# Nanobody substitutions at a lysine-rich site on a nucleotidyl transferase domain

The chemical problem at this site was that oily and charged groups lay side by side. Isoleucine, leucine and tryptophan offered nonpolar surface, but among them sat lysines and glutamates, which are costly to bury without a partner. The target was a polymerase nucleotidyl transferase domain-containing protein from Bacteroidota, possibly just one domain of it, and the binder was a 122-residue nanobody. All structures and binding effects described here were computed, not measured.

Target sequence: MQKQENITNKIKEKVKNIDTMATVILYGSRARGDFKINSDWDILILTPEPVNFKTEEKFSYPLYELEWETGNIISVLVKSKQEWESPKYKVTPLYQNIKKEGIKL

Starting nanobody: QVQLVESGGGLVQAGGSLRLSCAASGLTVDDYNLGWFRQAPGKEREFVAAIDFLGGTDYADSVKGRFTISRDNSKNTQYLQMNSLKPEDTAVYYCAASNNYNGLDPSYYKYWGQGTQVTVSS

The predicted pose of the binder on its target:
Amino acid sequence: MQKQENITNKIKEKVKNIDTMATVILYGSRARGDFKINSDWDILILTPEPVNFKTEEKFSYPLYELEWETGNIISVLVKSKQEWESPKYKVTPLYQNIKKEGIKL
Amino acid sequence: QVQLVESGGGLVQAGGSLRLSCAASGLTVDDYNLGWFRQAPGKEREFVAAIDFLGGTDYADSVKGRFTISRDNSKNTQYLQMNSLKPEDTAVYYCAASNNYNGLDPSYYKYWGQGTQVTVSS
């Protein structure tokens, strides 16, 4: 319990240092509570700006450093807020699963 | 420490309107999923409305088109505008907050207000 809060706080800090307007959502087994000890930390980052390769790298690289520092696996997905909330995304299983189980950090 | 304080409840005639307020301290309302639930005597607490941290809203079928949830970040307050009230809307109304994206299930809400009574007379 204490250790899960520590890694999620570190993830939030890394993302907020890059963009204070970004939204960070934990999903997957760590959010559901049915994780195994070596399960990924599945992270969705929603940005106010359009997403390209540079945007993805900007958020993912500091989190890769955190993986090395802590021994955790952090799987990062970066989307723009506008596209995430579009009708195109809302019908996808990914959106529906994250809406059902996600936890804002 | 987080506190949610409801206000705006009272007695109103059927067809009337009320605006409930939920002032927050210890959290920022735009960082949370915010909800309203209600409980009539002898019944389970039921979902009324929610607004998530991205601004998306959900409503119970029984209140769609009559109730509107909103928030005012500058006042750190959420609101429930209740129009076209019916005797069936009589209940204690609770505001709640959670970091869970799913806003429909009361078990996901960590913080709760004390409740405000709404009574709709025929």

Numbering runs sequentially along each chain rather than by an antibody scheme. Substitutions are always in the binder, and target residues are labelled as such. The starting design used D31 in CDR1, D52, F53 and L54 in CDR2, and N99, Y101 and N102 in CDR3. Each step was compared with the baseline, the best design up to that point.

## The CDR2 hydrophobic pair and the CDR3 loop

Step 1, F53H+L54V+N100S, was predicted to bind much more weakly, with no reliable binding geometry. In the baseline, F53 lay against target T23, I25 and K104, and L54 against target T23, L46, K81 and E85, while N100 in CDR3 only grazed the surface. A more polar ring and a shorter aliphatic side chain probably covered this partly nonpolar patch less well.

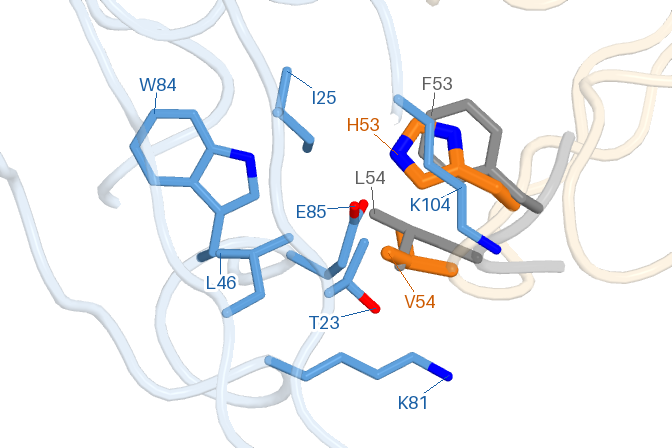
L54V and F53H near target T23, I25, L46 and K104, with old side chains gray, new ones orange and target residues blue. In every panel, a dashed line is a polar contact in that particular model; a bond that most other predictions lack is treated as absent in the text.

Step 2 tried L54I+N102Q, and predicted affinity decreased sharply. I54 kept target T23, L46 and E85 but no longer reached K81. Q102 retained the main-chain hydrogen bond to target K99 but lost asparagine's bond to the backbone of target K100. Both substitutions preserved chemical class, so branching or length may have mattered.

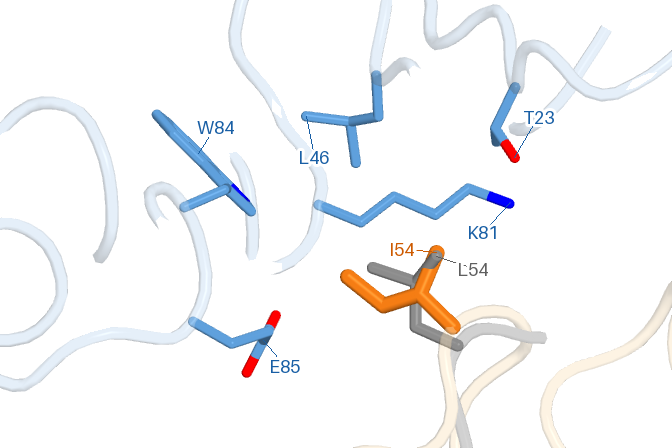
L54I beside target T23, L46, K81 and E85.

In step 3, N99Q+Y101W was expected to reduce affinity. Y101 had nestled among target I25, I98, K99 and G102 and hydrogen-bonded to target W84. Tryptophan kept most of that packing and the main-chain bond to target G102, but not the bond to W84. Q99 traded packing on target I103 for an extra hydrogen bond to the backbone of target K104. Neither that bond nor relief of the close like-charge approach between binder D52 and target E85 appeared to compensate.

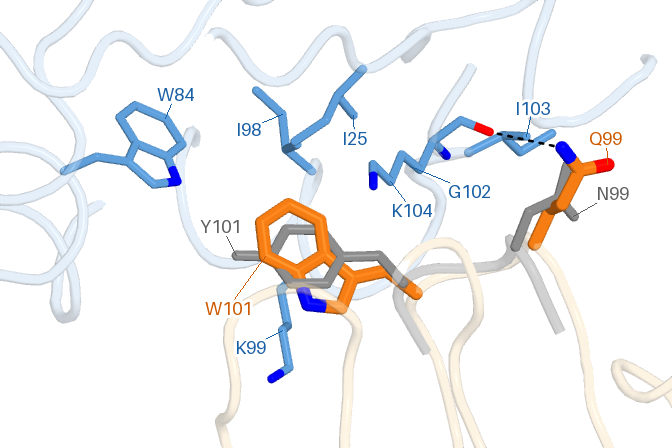
Y101W and N99Q with target I25, W84, I98, K99, I103 and K104.

Step 4, L54V+N99G+N102F, brought a large decrease in predicted affinity, and the complex could not be modelled with confidence. Valine again shortened position 54. Glycine may have loosened the stretch of CDR3 that paired with the backbone of target K104, and phenylalanine had no side-chain donor for the backbone of target K100.

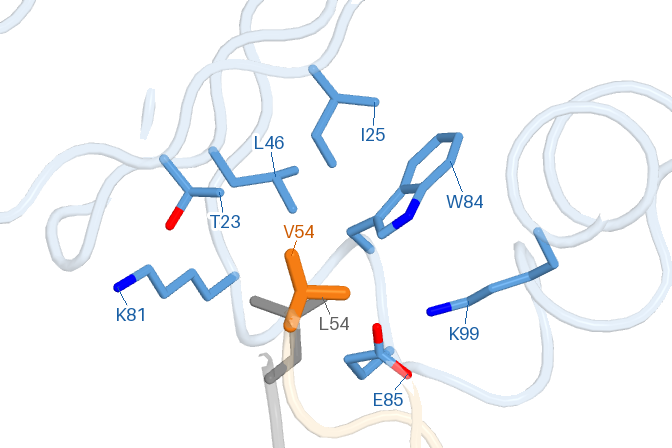
L54V near target T23, L46, K81 and E85.

## The salt bridges and the nearby aromatic residues

With D31F+F53E+N102R in step 5, the nanobody was predicted to bind far more weakly and had no dependable placement. D31F removed the salt bridge to target K104, F53E put a charge where a ring had covered target I25, and N102R brought a cation toward target K99 and K100. Each was a plausible mismatch.

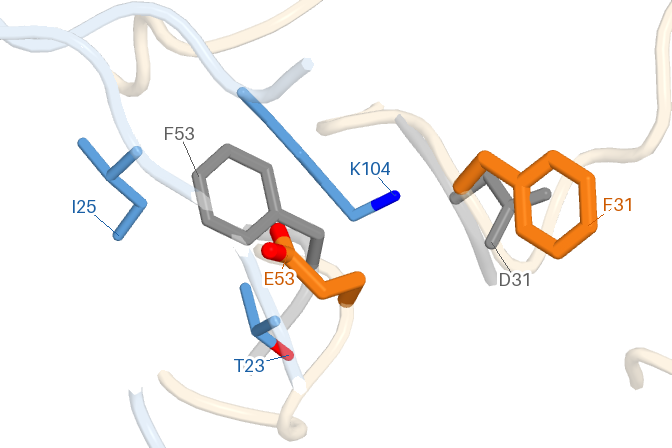
F53E and D31F near target T23, I25 and K104, with the variant overlaid on the earlier design's pose.

Step 6, D31G+F53V+Y101N, was also expected to reduce affinity greatly, leaving the binding mode uncertain. It removed the acid facing target K104 and both aromatic rings that had rested on target I25. The smaller replacements presumably left too little surface to anchor the loops.

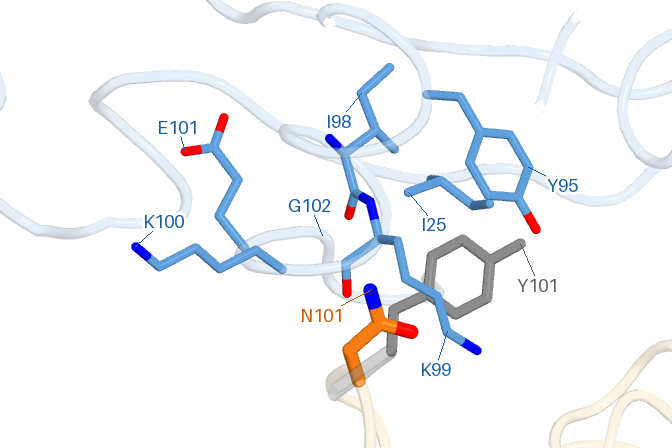
Y101N among target I25, I98, K99 and G102, with the variant placed on the earlier design's pose.

For D52H+N100Y+Y101H in step 7, predicted affinity fell steeply and no trustworthy complex emerged. D52 had sat close to target E85 but had also formed a salt bridge with target K99, so histidine removed an attraction along with a repulsion. H101 was probably too short to reproduce tyrosine's contacts, and the effect of the bulkier Y100 was unclear.

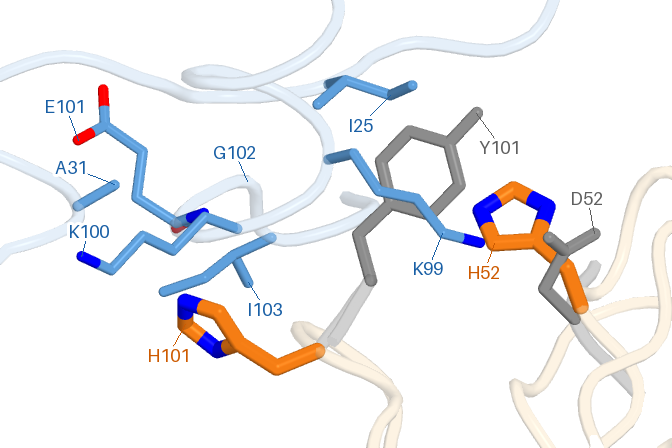
Y101H and D52H near target I25, K99 and G102, with the variant superimposed on the earlier design's pose.

Step 8, D31E+F53I+N102S, left predicted affinity essentially unchanged. E31 preserved the salt bridge to target K104 and added a hydrogen bond to it through the binder's backbone. I53 still touched target I25, though no longer T23 or K104. S102 gave up target K100 and instead packed on target K99 and bonded to its backbone. Gains and losses may have cancelled, and the starting design remained the baseline.

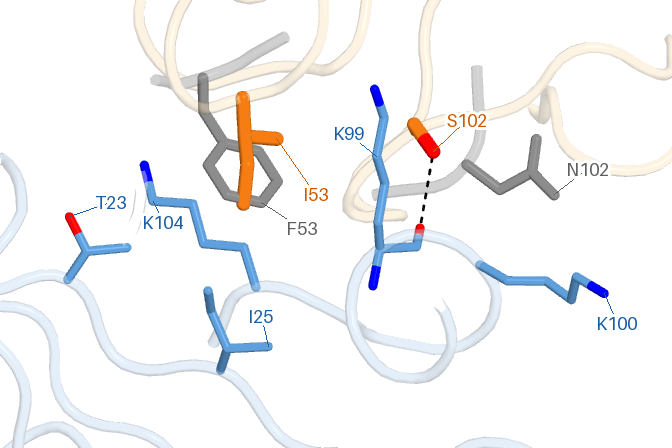
F53I and N102S with target T23, I25, K99, K100 and K104.

Step 9 combined D31S+F53V and was predicted to bind much more weakly, without a credible docked structure. Both original residues had contacted target K104. The contrast with step 8 suggested that an acid at 31, enough nonpolar bulk at 53, or both were needed.

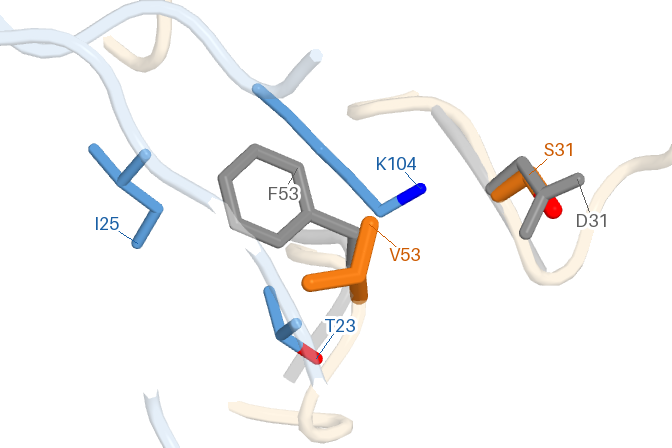
F53V and D31S near target T23, I25 and K104, with the variant set on the earlier design's pose.

A large loss of affinity was predicted for step 10, N99I+Y101K, whose orientation on the target stayed unresolved. Lysine replaced the ring that had lain against target I25 and I98 with a flexible cation near target K99. Isoleucine, which branches close to the main chain, may also have disturbed the pairing with target K104.

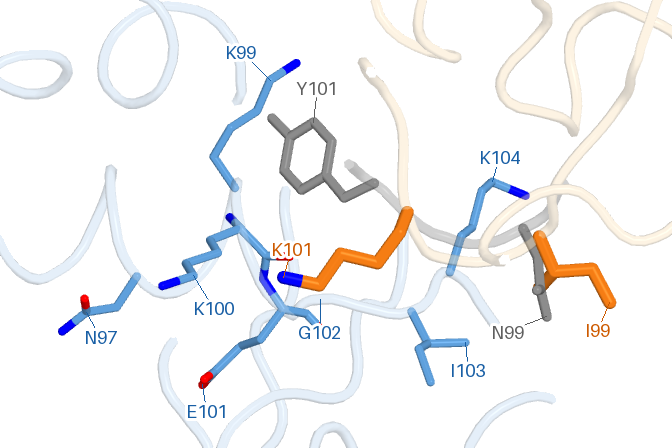
Y101K and N99I near target K99, G102, I103 and K104, with the variant overlaid on the earlier design's pose.

In step 11, D52G+L54V+Y101I was expected to reduce affinity severely, again with no convincing model. The salt bridge to target K99 could not form, and position 54 was shortened. Isoleucine at 101 was hydrophobic but had neither a flat face nor a hydroxyl for target W84.

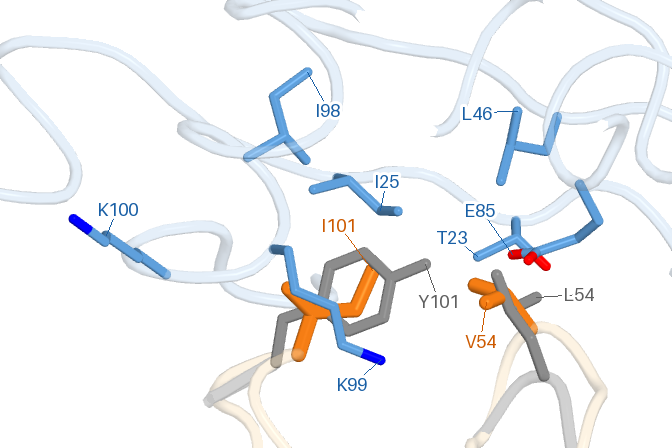
Y101I and L54V with target T23, I25, L46, E85, I98 and K99.

Step 12, D52G+L54E, decreased predicted affinity greatly and gave no reliable complex. In effect, the acid in CDR2 moved from a position paired with target K99 to one that had faced target L46 and E85. A carboxylate there probably risked both burial and repulsion, despite the nearby target K81.

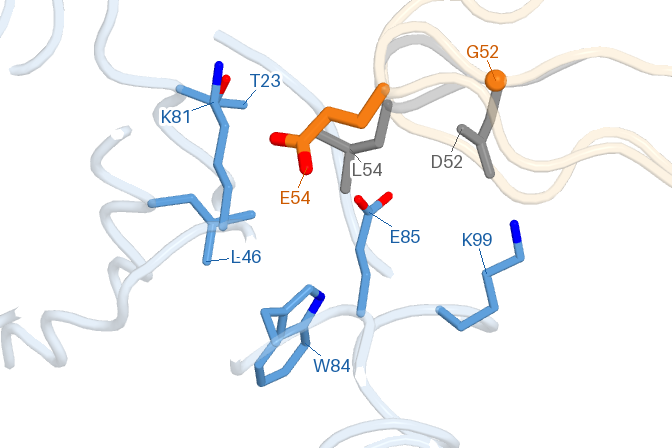
L54E and D52G near target L46, K81, E85 and K99, with the variant placed on the earlier design's pose.

## CDR3 along the target's helix end and adjoining loop

Step 13, D58E+N102E, was predicted to bind more tightly. Position 58 in CDR2 only brushed target K99, before and after. E102 kept the main-chain bond to target K99 but lost asparagine's contacts with target K100, so the contacts did not explain the gain. Extra negative charge near these lysines may have helped, although no new salt bridge appeared. Both substitutions entered the baseline.

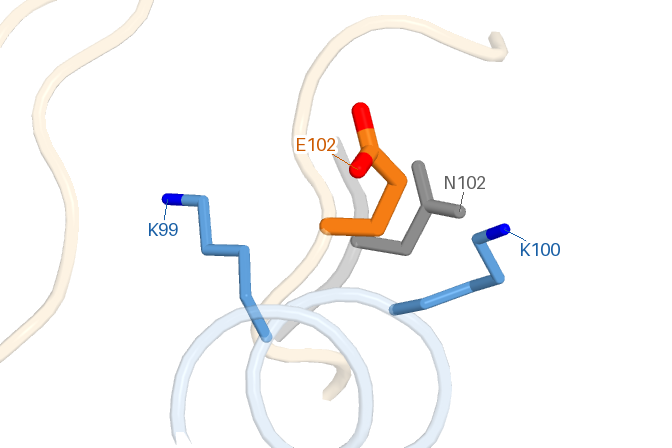
N102E beside target K99 and K100.

Predicted affinity increased with N33T+N99L+P106V in step 14. Neither position 33 in CDR1 nor 106 in CDR3 made a persistent target contact, before or after. L99 kept the main-chain bond to target K104 while losing the packing on target I103, and the backbone of binder Y101 gained a hydrogen bond to target K99. The loop may have settled into a better shape. All three substitutions were carried forward.

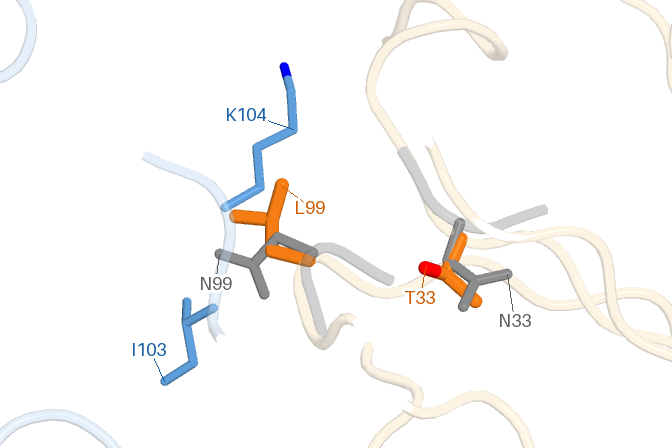
N99L and N33T, shown with target I103 and K104.

Step 15, D31N+L99T+Y101F, was expected to reduce affinity greatly. N31 still hydrogen-bonded to target K104 but could not form a salt bridge, and T99 kept its main-chain pairing. F101 retained tyrosine's packing but lost the hydrogen bonds that Y101 made in this baseline to target W84 and E85, along with its backbone bond to target K99. With the packing largely intact, the missing charge and hydroxyl were the likeliest causes, though their shares could not be separated.

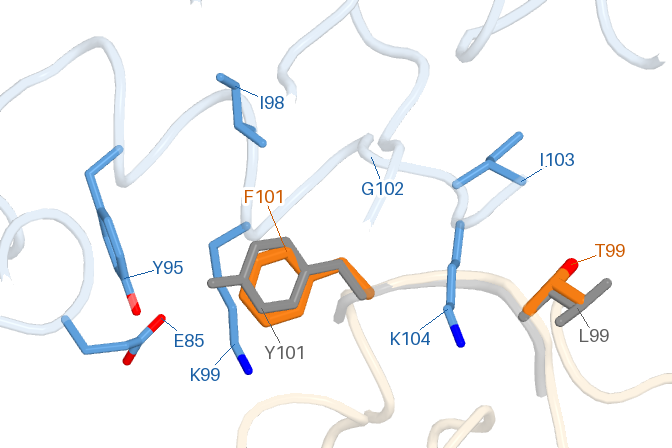
Y101F and L99T with target E85, I98, K99, G102 and K104.

The N100R+Y108D variant of step 16 was predicted to bind more tightly. R100 skimmed target E101 as well as G102 and I103, while D108 in CDR3 lost tyrosine's faint contact with target K100. Elsewhere, binder L54 picked up packing on target K81 and binder E102 on target K99, while binder Y101 lost its backbone bond to target K99. Longer-range attraction, of arginine to glutamate and aspartate to lysine, was a possible explanation. This variant became the baseline.

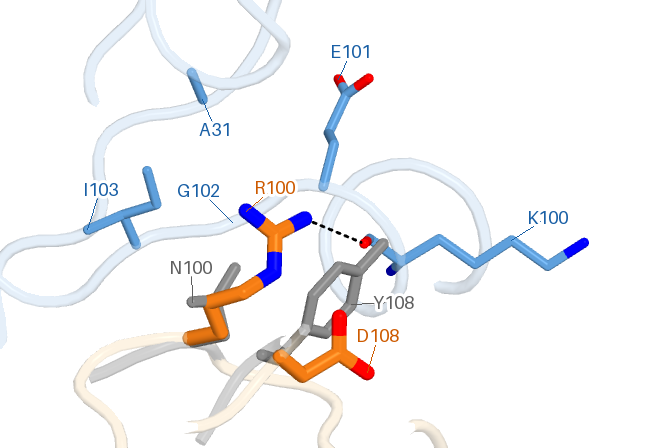
N100R and Y108D near target K100, E101, G102 and I103.

In step 17, L99Q+R100V+E102N decreased predicted affinity. Q99 added a hydrogen bond to the backbone of target K104, V100 grazed only target G102, and N102 made the same contacts as E102. Since the close contacts hardly suffered, the loss of two charges or a change in loop shape may have been responsible. As in step 3, glutamine's extra bond did not secure a gain.

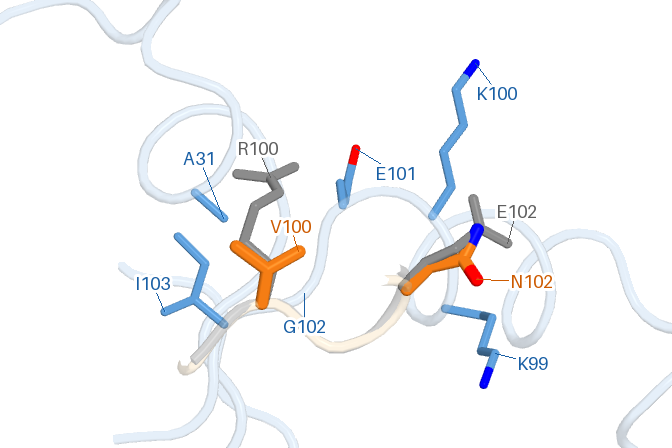
E102N and R100V with target K99, K100, E101, G102 and I103.

## CDR2 against the target's strands

Step 18, F53L+L54D, was predicted to bind far more weakly. L53 made only glancing contact with target I25 and E85. D54 left target T23, L46 and K81 and lay against target E85 and Y95, hydrogen-bonding to Y95 and forming a salt bridge with target K99, on which binder D52 now also packed. These polar contacts apparently could not repay the loss of nonpolar cover over the strands.

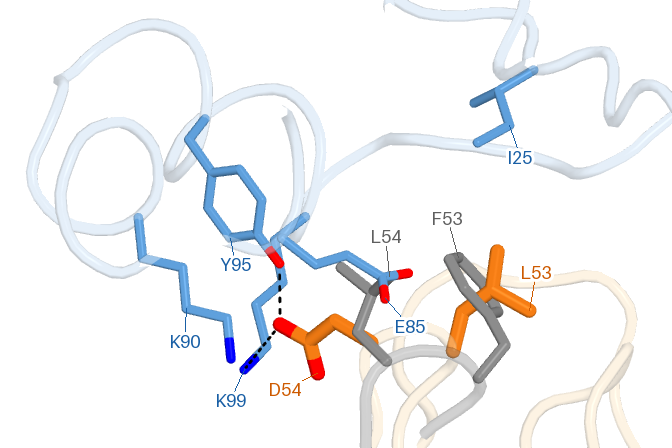
L54D and F53L near target I25, E85, Y95 and K99, with the old binder overlaid on the new pose.

## What the predictions favored at this site

The best design came from step 16 and carried N33T+D58E+N99L+N100R+N102E+P106V+Y108D. It was predicted to bind far more tightly than the start, with a confidently modelled interface.

Final nanobody: QVQLVESGGGLVQAGGSLRLSCAASGLTVDDYTLGWFRQAPGKEREFVAAIDFLGGTEYADSVKGRFTISRDNSKNTQYLQMNSLKPEDTAVYYCAASLRYEGLDVSDYKYWGQGTQVTVSS

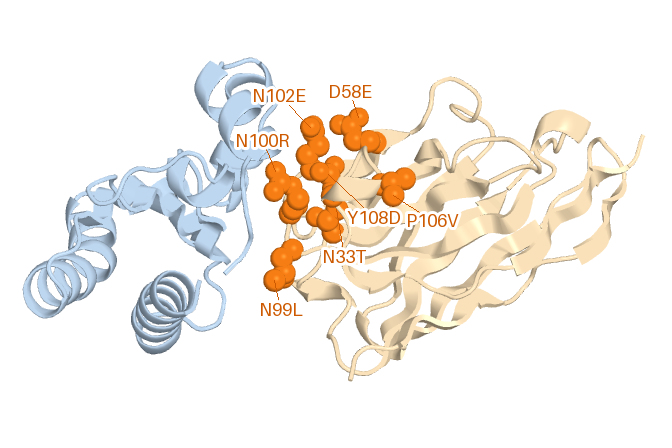
The whole final complex, with the target pale blue, the binder pale orange and the side chains that differ from the start as orange spheres.

Every step changed several residues, so the preferences at single positions remained inferences. The predictions favored keeping Y101, with its ring against target I25, I98 and K99 and its hydroxyl available to target W84. They favored F53 and L54 over the strand residues T23, I25 and L46 of the target, although isoleucine at 53 was tolerated in one combination. They also favored an acid at 31 for target K104 and D52 for target K99, despite its closeness to target E85.

Binder positions 99 and 102 held target K104 and K99 through main-chain hydrogen bonds and allowed more side-chain variety. The best model had leucine at 99 and glutamate at 102, with E58, R100 and D108 at the rim. The combinations to avoid were those that replaced Y101 or L54, put a small or polar residue at 53, or removed either acid paired with a lysine. Gains in predicted affinity came from adjusting the surroundings while those anchoring residues stayed in place.